Editing a nanobody against a Dabb family protein

A glutamate on a loop of the target, a Dabb family protein from Microbacteriaceae, meets the starting nanobody through both its charged side chain and its backbone. Nearby helices and a second loop complete the site. Nothing here is measured: every structure and every effect on binding is a prediction.

Target sequence: MTTASERLHTELLEVGVERFTSSTYKPGPVLHIVLFRFDDGVQHNRRDHAVASFHMLAQSERDGRPYIESIVSGAQLSGEDGANDYEYGFVVRFGSLGDRNYYVGEPIITDPRHYDTLHAAFKKEIGPLLRPQDGVQVMDFLPDPHRRDARRAYK

Starting nanobody: QVQLQESGGGLVQAGGSLRLSCAVSGSFFAIVLTDWYRQAPGKQRELVASLTSFGSTNYADSVKGRFTITRDNAKNTVYLQMNSLKPEDTAVYYCHAHILRLGGPRRISQYWGQGTQVTVSS

In silico complex, binder last:
Amino acid sequence: MTTASERLHTELLEVGVERFTSSTYKPGPVLHIVLFRFDDGVQHNRRDHAVASFHMLAQSERDGRPYIESIVSGAQLSGEDGANDYEYGFVVRFGSLGDRNYYVGEPIITDPRHYDTLHAAFKKEIGPLLRPQDGVQVMDFLPDPHRRDARRAYK
Amino acid sequence: QVQLQESGGGLVQAGGSLRLSCAVSGSFFAIVLTDWYRQAPGKQRELVASLTSFGSTNYADSVKGRFTITRDNAKNTVYLQMNSLKPEDTAVYYCHAHILRLGGPRRISQYWGQGTQVTVSS
Repeated sequence: MTTASERLHTELLEVGVERFTSSTYKPGPVLHIVLFRFDDGVQHNRRDHAVASFHMLAQSERDGRPYIESIVSGAQLSGEDGANDYEYGFVVRFGSLGDRNYYVGEPIITDPRHYDTLHAAFKKEIGPLLRPQDGVQVMDFLPDPHRRDARRAYK
Repeated sequence: QVQLQESGGGLVQAGGSLRLSCAVSGSFFAIVLTDWYRQAPGKQRELVASLTSFGSTNYADSVKGRFTITRDNAKNTVYLQMNSLKPEDTAVYYCHAHILRLGGPRRISQYWGQGTQVTVSS
């Protein structure tokens, strides 16, 4: 069984970094889900700074234009055991796989000319604020157009 | 509109020092993040040092303790002081910046300098 990371490395080799990170590299949209679990000693103002810094990424441009369609976030409100102490969630929307690939960067993209180095700097700045193990969880997906109404799945 | 101009590169003997400068010019901007990158022949461009607008710094392991990034806010100029230079430091060094543009929708754009050659002879 191949991991998503292995599939992305293979895809990069097949299409080349220029196409892999192009804003027109379909499909899209892509939803990028991020959950933060802050380290126990991190003060409230530093947590707020991390959240504000994440939202600032929405202002980042590539090729003279903004490429992040939206960032929505909020504090954890679930009382379910499955919440697993994650304290803050983010949903980032990209118009294409290429914009998502440009955003994510390392370890897949290693040439800083082909990824968003503001996002890379953000990761380095806030990493020490997160729990050492599982301080961040990530899920990327393409919305499935055939699963929009679960009650209508049998039509 | 915003331009980055590097200077200070050249040839130096191993163990020597150089100071690179990067002047940021233009109107209606704020600097969010400034960096130095380098690229040796046949290698990928790599981060050397970064400096945030809040003064936080980060250095590549290979240059820690030898290189220092600083900024003169009055001159909008970023410096890379390089001490104890080694032949392995030979590369083209690029200034890079994330600039918040003001006077319209707030956008953060990236700018690269054209590069300055540093050659360290043994």

Numbering is sequential along each chain, with no antibody scheme. The binder's CDR3 lies along target E61 and reaches T117 and L118, CDR1 touches target A121, CDR2 touches target H49, and the framework covers target P112 and R113. Each round edits one binder residue in the parent sequence, the best design so far.

The first round looks at T52Y, and the prediction is essentially unchanged binding. In CDR2, T52 has no steady contact with the target. The larger tyrosine lies against target A121 and E125 and hydrogen bonds to the A121 backbone. These new contacts bring no clear benefit, so the parent sequence stays.

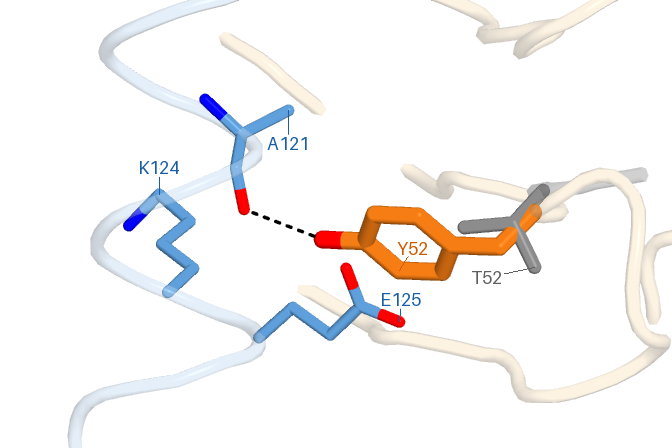
T52Y near target A121, K124 and E125, with the old side chain gray, the new one orange and target residues blue. Throughout, dashed lines are the polar contacts of just the one model drawn; the description keeps to bonds found in a majority of the models.

The predicted outcome of H98S is a large loss. In CDR3, H98 nestles against target T117 and L118, hydrogen bonding to T117 and the L118 backbone. With serine, the binder has no reliable modelled pose. Serine is plausibly too short to do the ring's job, and the edit is dropped.

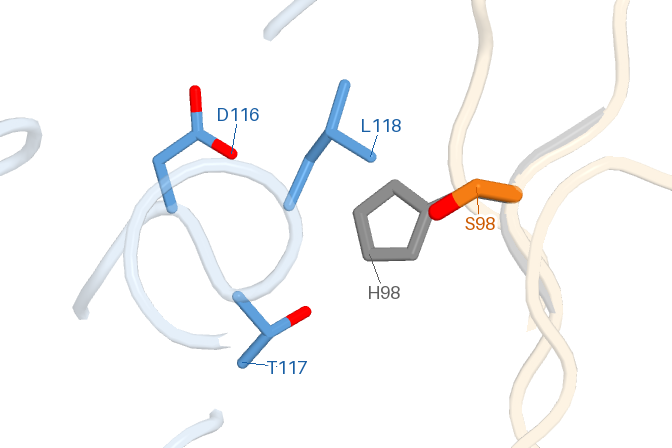
H98S overlaid on the parent pose, with target D116, T117 and L118.

After H98R, expected binding is far weaker than that of the parent sequence. Again, no trustworthy pose emerges. Arginine has ample reach and can donate hydrogen bonds, so length and polarity alone seem insufficient beside target T117 and L118. Histidine stays.

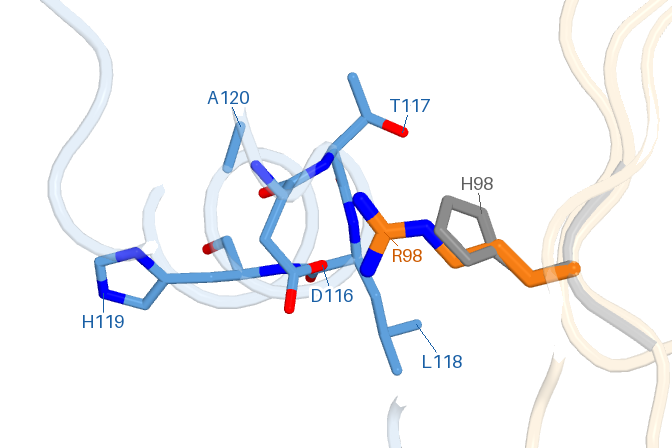
H98R overlaid on the parent pose, with target D116, T117, L118, H119 and A120.

The N58D variant is predicted to associate about as readily as the parent sequence. N58, in CDR2, only grazes target K124, while aspartate forms a salt bridge with it. Charged groups give up favorable contacts with water when they pair, which may cancel the gain. The edit is not kept.

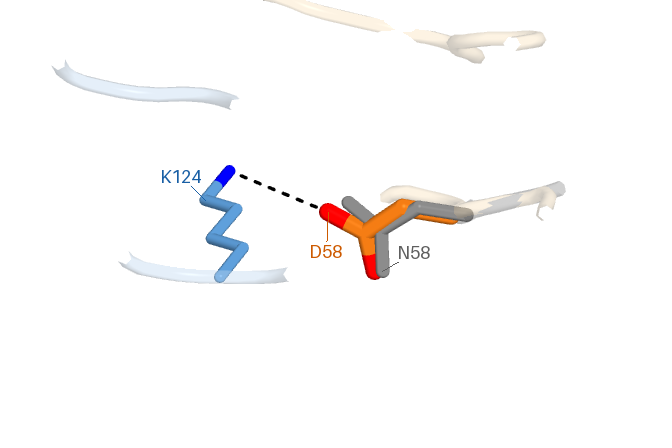
N58D beside target K124.

Next comes R106Q, which does little to computed binding. At this CDR3 position, arginine and glutamine both just brush target Q59. The positive charge appears to contribute little, and the parent sequence is unchanged.

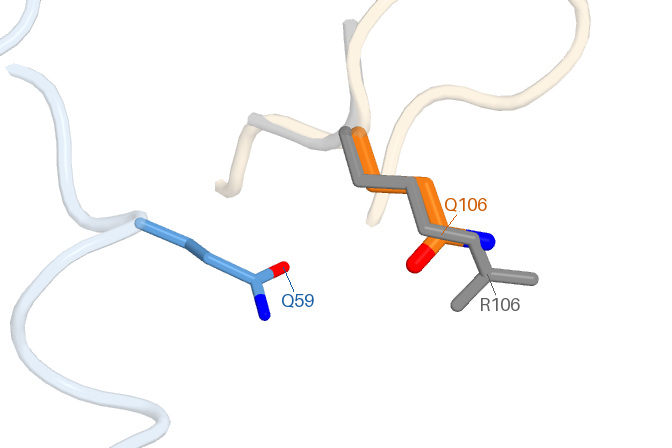
R106Q beside target Q59.

For F54L, the modelled outcome is no real change. F54, in CDR2, rests against target H49, whereas the smaller leucine hardly reaches it. This suggests that the phenylalanine contact is worth little as it stands. The edit is set aside.

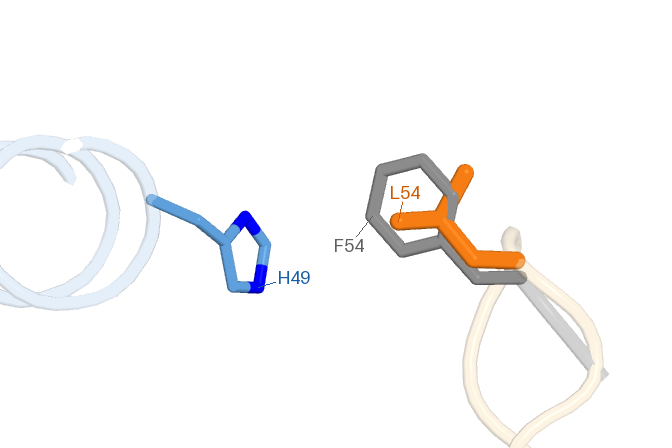
F54L beside target H49.

Predicted binding after R101G is on par with that of the parent sequence. Glycine gives up the salt bridge from CDR3 to target E61 and makes no lasting contact, while binder L33 gains one with target L118. Either the bridge matters little or the new packing offsets its loss. R101 remains.

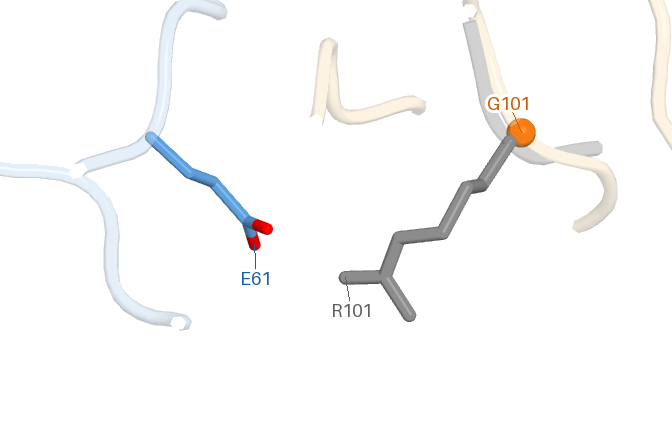
R101G beside target E61.

The S56F variant is expected to bind more strongly than the parent sequence. S56, in CDR2, has no stable contact, but phenylalanine lies across target K124 and E125. Binder L33 also picks up target L118. Lysine and glutamate have nonpolar stems beneath their charged tips, and covering them with a ring may explain the gain. S56F joins the parent sequence.

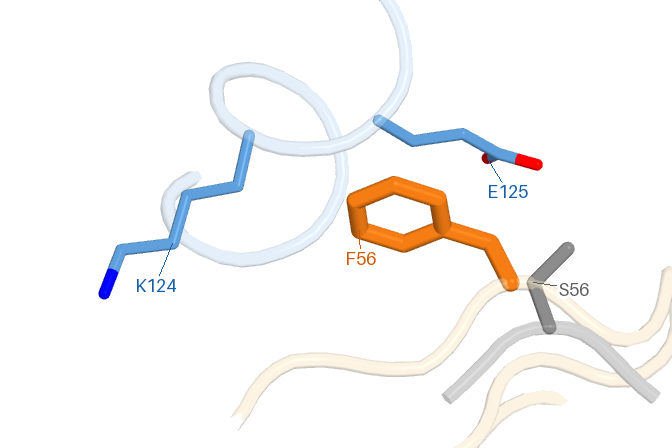
S56F beside target K124 and E125.

T52Y returns on this new background, and the prediction is little change. Threonine now skims target E125, while tyrosine contacts target M56 and L118 in a different binding pose. Tyrosine has thus found different partners on the two backgrounds without a clear gain on either. T52 stays.

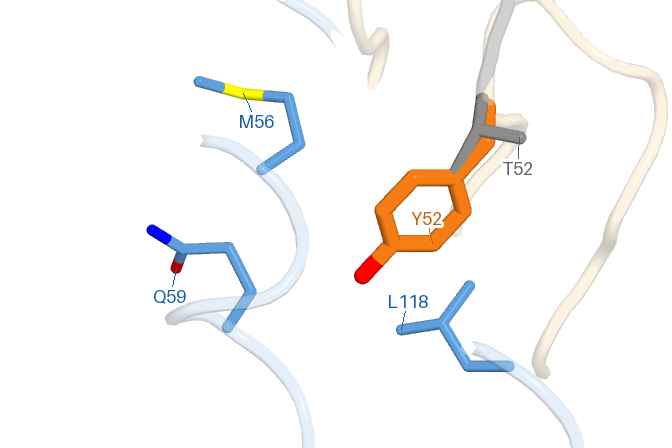
T52Y with target M56, Q59 and L118, the parent binder overlaid on the new pose.

The computed outcome of I108L is a steep loss. I108, in CDR3, fits against target M56, Q59 and L118, and its backbone hydrogen bonds to the backbones of target Q59 and E61. Leucine keeps those bonds but trades L118 for target S60. Binder V32 also loses target M56, although binder H96 gains target T117. The two isomers differ only in where they branch, so shape seems to matter greatly here. The edit is discarded.

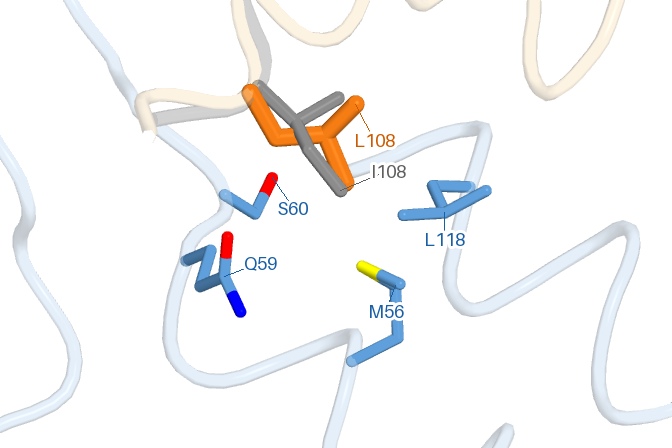
I108L among target M56, Q59, S60 and L118.

After F54W, modelled binding is better than that of the parent sequence. Phenylalanine contacts only target H49. Tryptophan spreads over target H49, M56 and E125 and hydrogen bonds to H49 and E125. Its broader ring system and polar NH probably supply what both phenylalanine and leucine lack. F54W is carried forward alongside S56F.

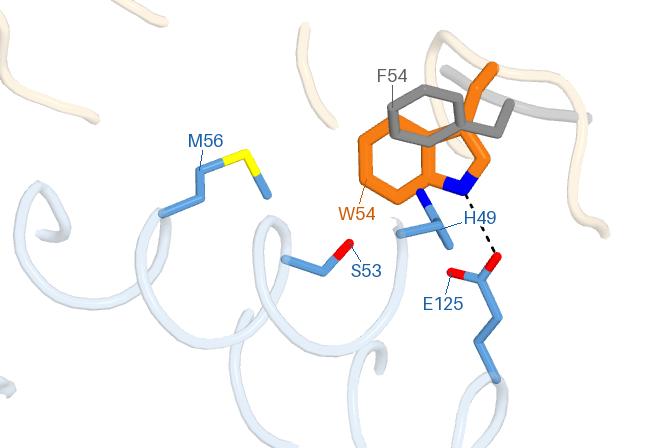
F54W among target H49, S53, M56 and E125.

The L33I variant is predicted to engage the target about as well as the parent sequence. In CDR1, leucine sits against target L118 and A121, which isoleucine touches only lightly. Meanwhile, binder H98 gains packing with target T117, and binder Q110 a hydrogen bond to it. These changes may balance out, and L33 is retained.

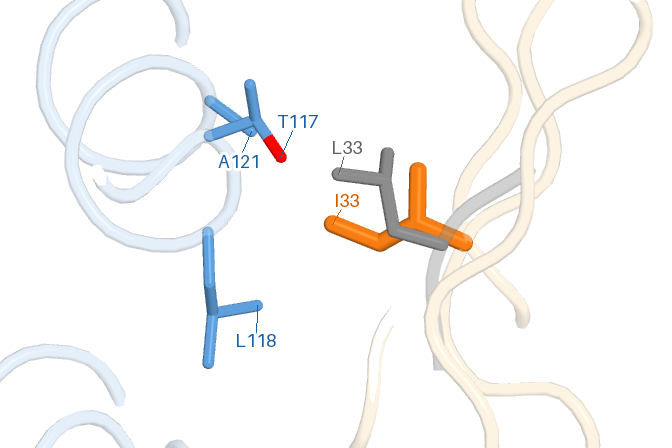
L33I near target T117, L118 and A121.

The next round tests L100I, with a prediction of similar binding. L100, in CDR3, has only a glancing contact with target Q59, and isoleucine has no steady one. Binder R101 also loses its salt bridge to target E61, a second sign that this bridge may be dispensable. The parent sequence stands.

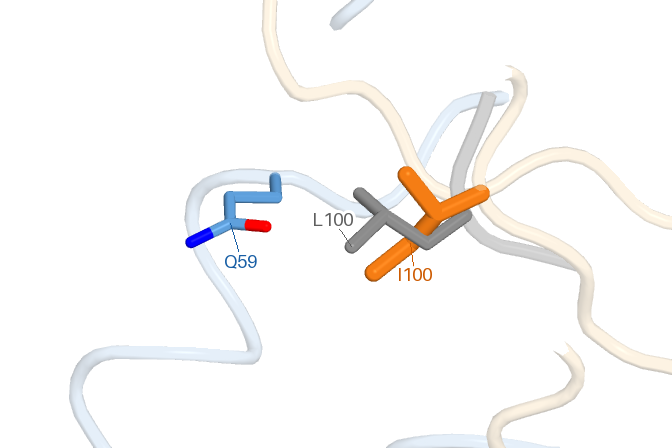
L100I near target Q59.

For H98M, the expected outcome is a severe loss. Histidine hydrogen bonds to target T117 and the L118 backbone while leaning on L118, and methionine leaves no dependable pose. It offers similar bulk but no side-chain hydrogen bond donor. Together with serine and arginine, it suggests that this spot needs polar atoms held in a compact ring. H98 remains.

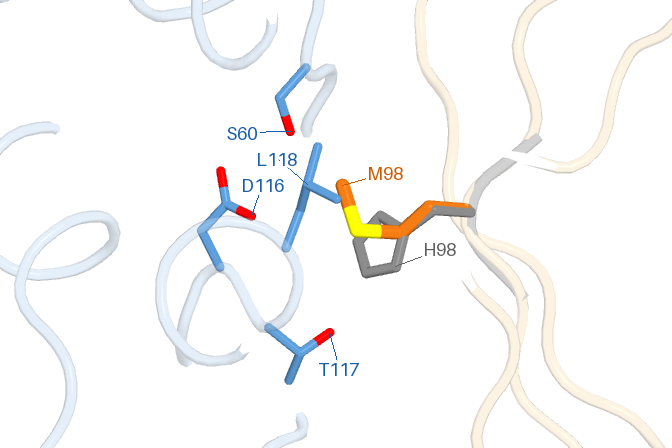
H98M overlaid on the parent pose, with target S60, D116, T117 and L118.

Computed binding after Q110N is stronger than that of the parent sequence. Q110, in CDR3, hydrogen bonds to target Y102. Asparagine, one carbon shorter, bonds to the backbone of target E61 instead, and binder H96 now lies against target T117 and hydrogen bonds to it. The shorter amide may let CDR3 seat more snugly, though either change could drive the gain. Q110N enters the parent sequence.

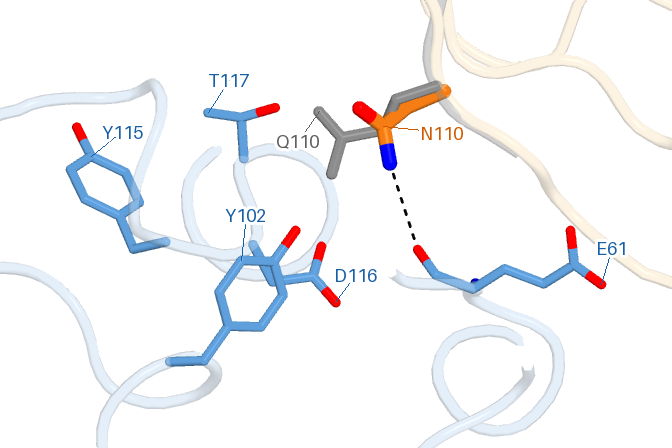
Q110N among target E61, Y102, Y115, D116 and T117.

Tried again, N58D gives a variant expected to associate about as readily as the parent sequence. Asparagine now rests against target K124, and aspartate again makes a salt bridge to it. On neither background does the charge pair offer a clear advantage, so N58 stays.

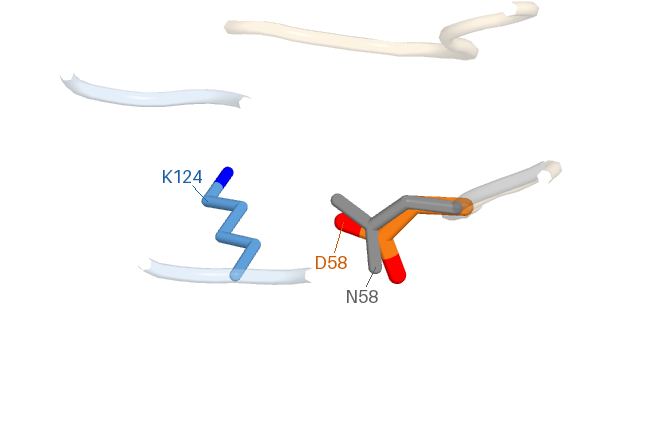
N58D and target K124 on the updated background.

Another round looks at I108Y, and the prediction is sharply reduced binding. Tyrosine preserves the backbone bonds to target Q59 and E61 and still contacts target M56 and Q59, but it swaps target L118 for S60. The ring seems a poor match for the space that isoleucine fills, and the edit is not adopted.

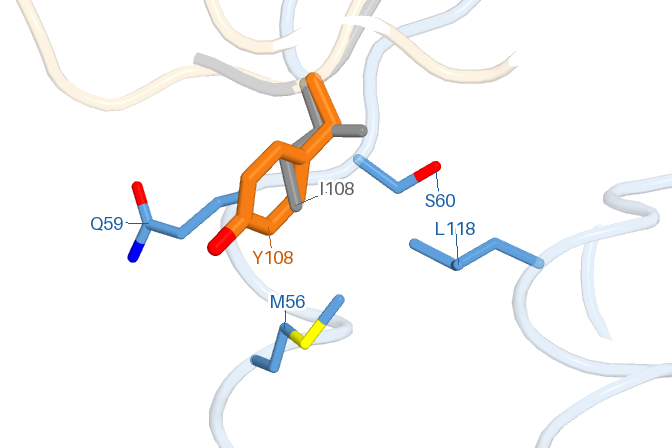
I108Y among target M56, Q59, S60 and L118.

The predicted outcome of I108L on the current parent sequence is a large loss. The pose shifts, and leucine keeps the backbone bonds and its contacts with target Q59 and L118 but loses target M56. Across these replacements, only isoleucine touches M56 and L118 together, which may be why it is favored. I108 stays.

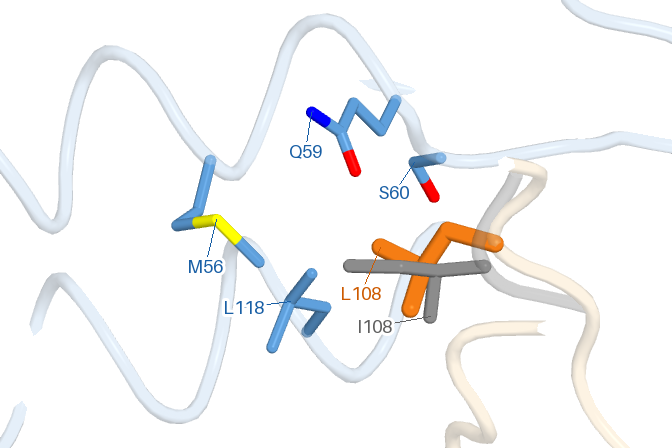
I108L on the updated background, with target M56, Q59, S60 and L118.

The best design overall is F54W/S56F/Q110N. It is predicted to bind far better than the starting nanobody, with a confidently modelled interface.

Final sequence: QVQLQESGGGLVQAGGSLRLSCAVSGSFFAIVLTDWYRQAPGKQRELVASLTSWGFTNYADSVKGRFTITRDNAKNTVYLQMNSLKPEDTAVYYCHAHILRLGGPRRISNYWGQGTQVTVSS

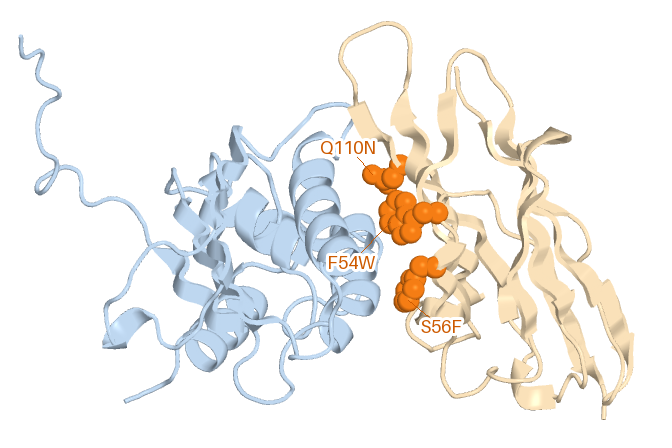
The final complex, with the target pale blue, the binder pale orange and side chains that differ from the start as orange spheres.

For this target, the predictions favor a closely fitted CDR3. Binder position 98 wants histidine, hydrogen bonding to target T117 and the L118 backbone. Position 108 wants isoleucine, spanning target M56 and L118 while its backbone pairs with target Q59 and E61. At position 110, the short amide of asparagine is preferred to glutamine. In CDR2, the predictions favor aromatic side chains at two positions: tryptophan at 54, reaching target H49, M56 and E125, and phenylalanine at 56, covering target K124 and E125.

The edits to avoid are serine, arginine or methionine at binder position 98 and leucine or tyrosine at 108. Positions 33, 52, 58, 100, 101 and 106 tolerate the replacements tried, and adding a salt bridge to target K124 or removing that of binder R101 to target E61 makes little predicted difference. Overall, the predictions favor matching the target's shape and hydrogen bonding groups over pairing its charges.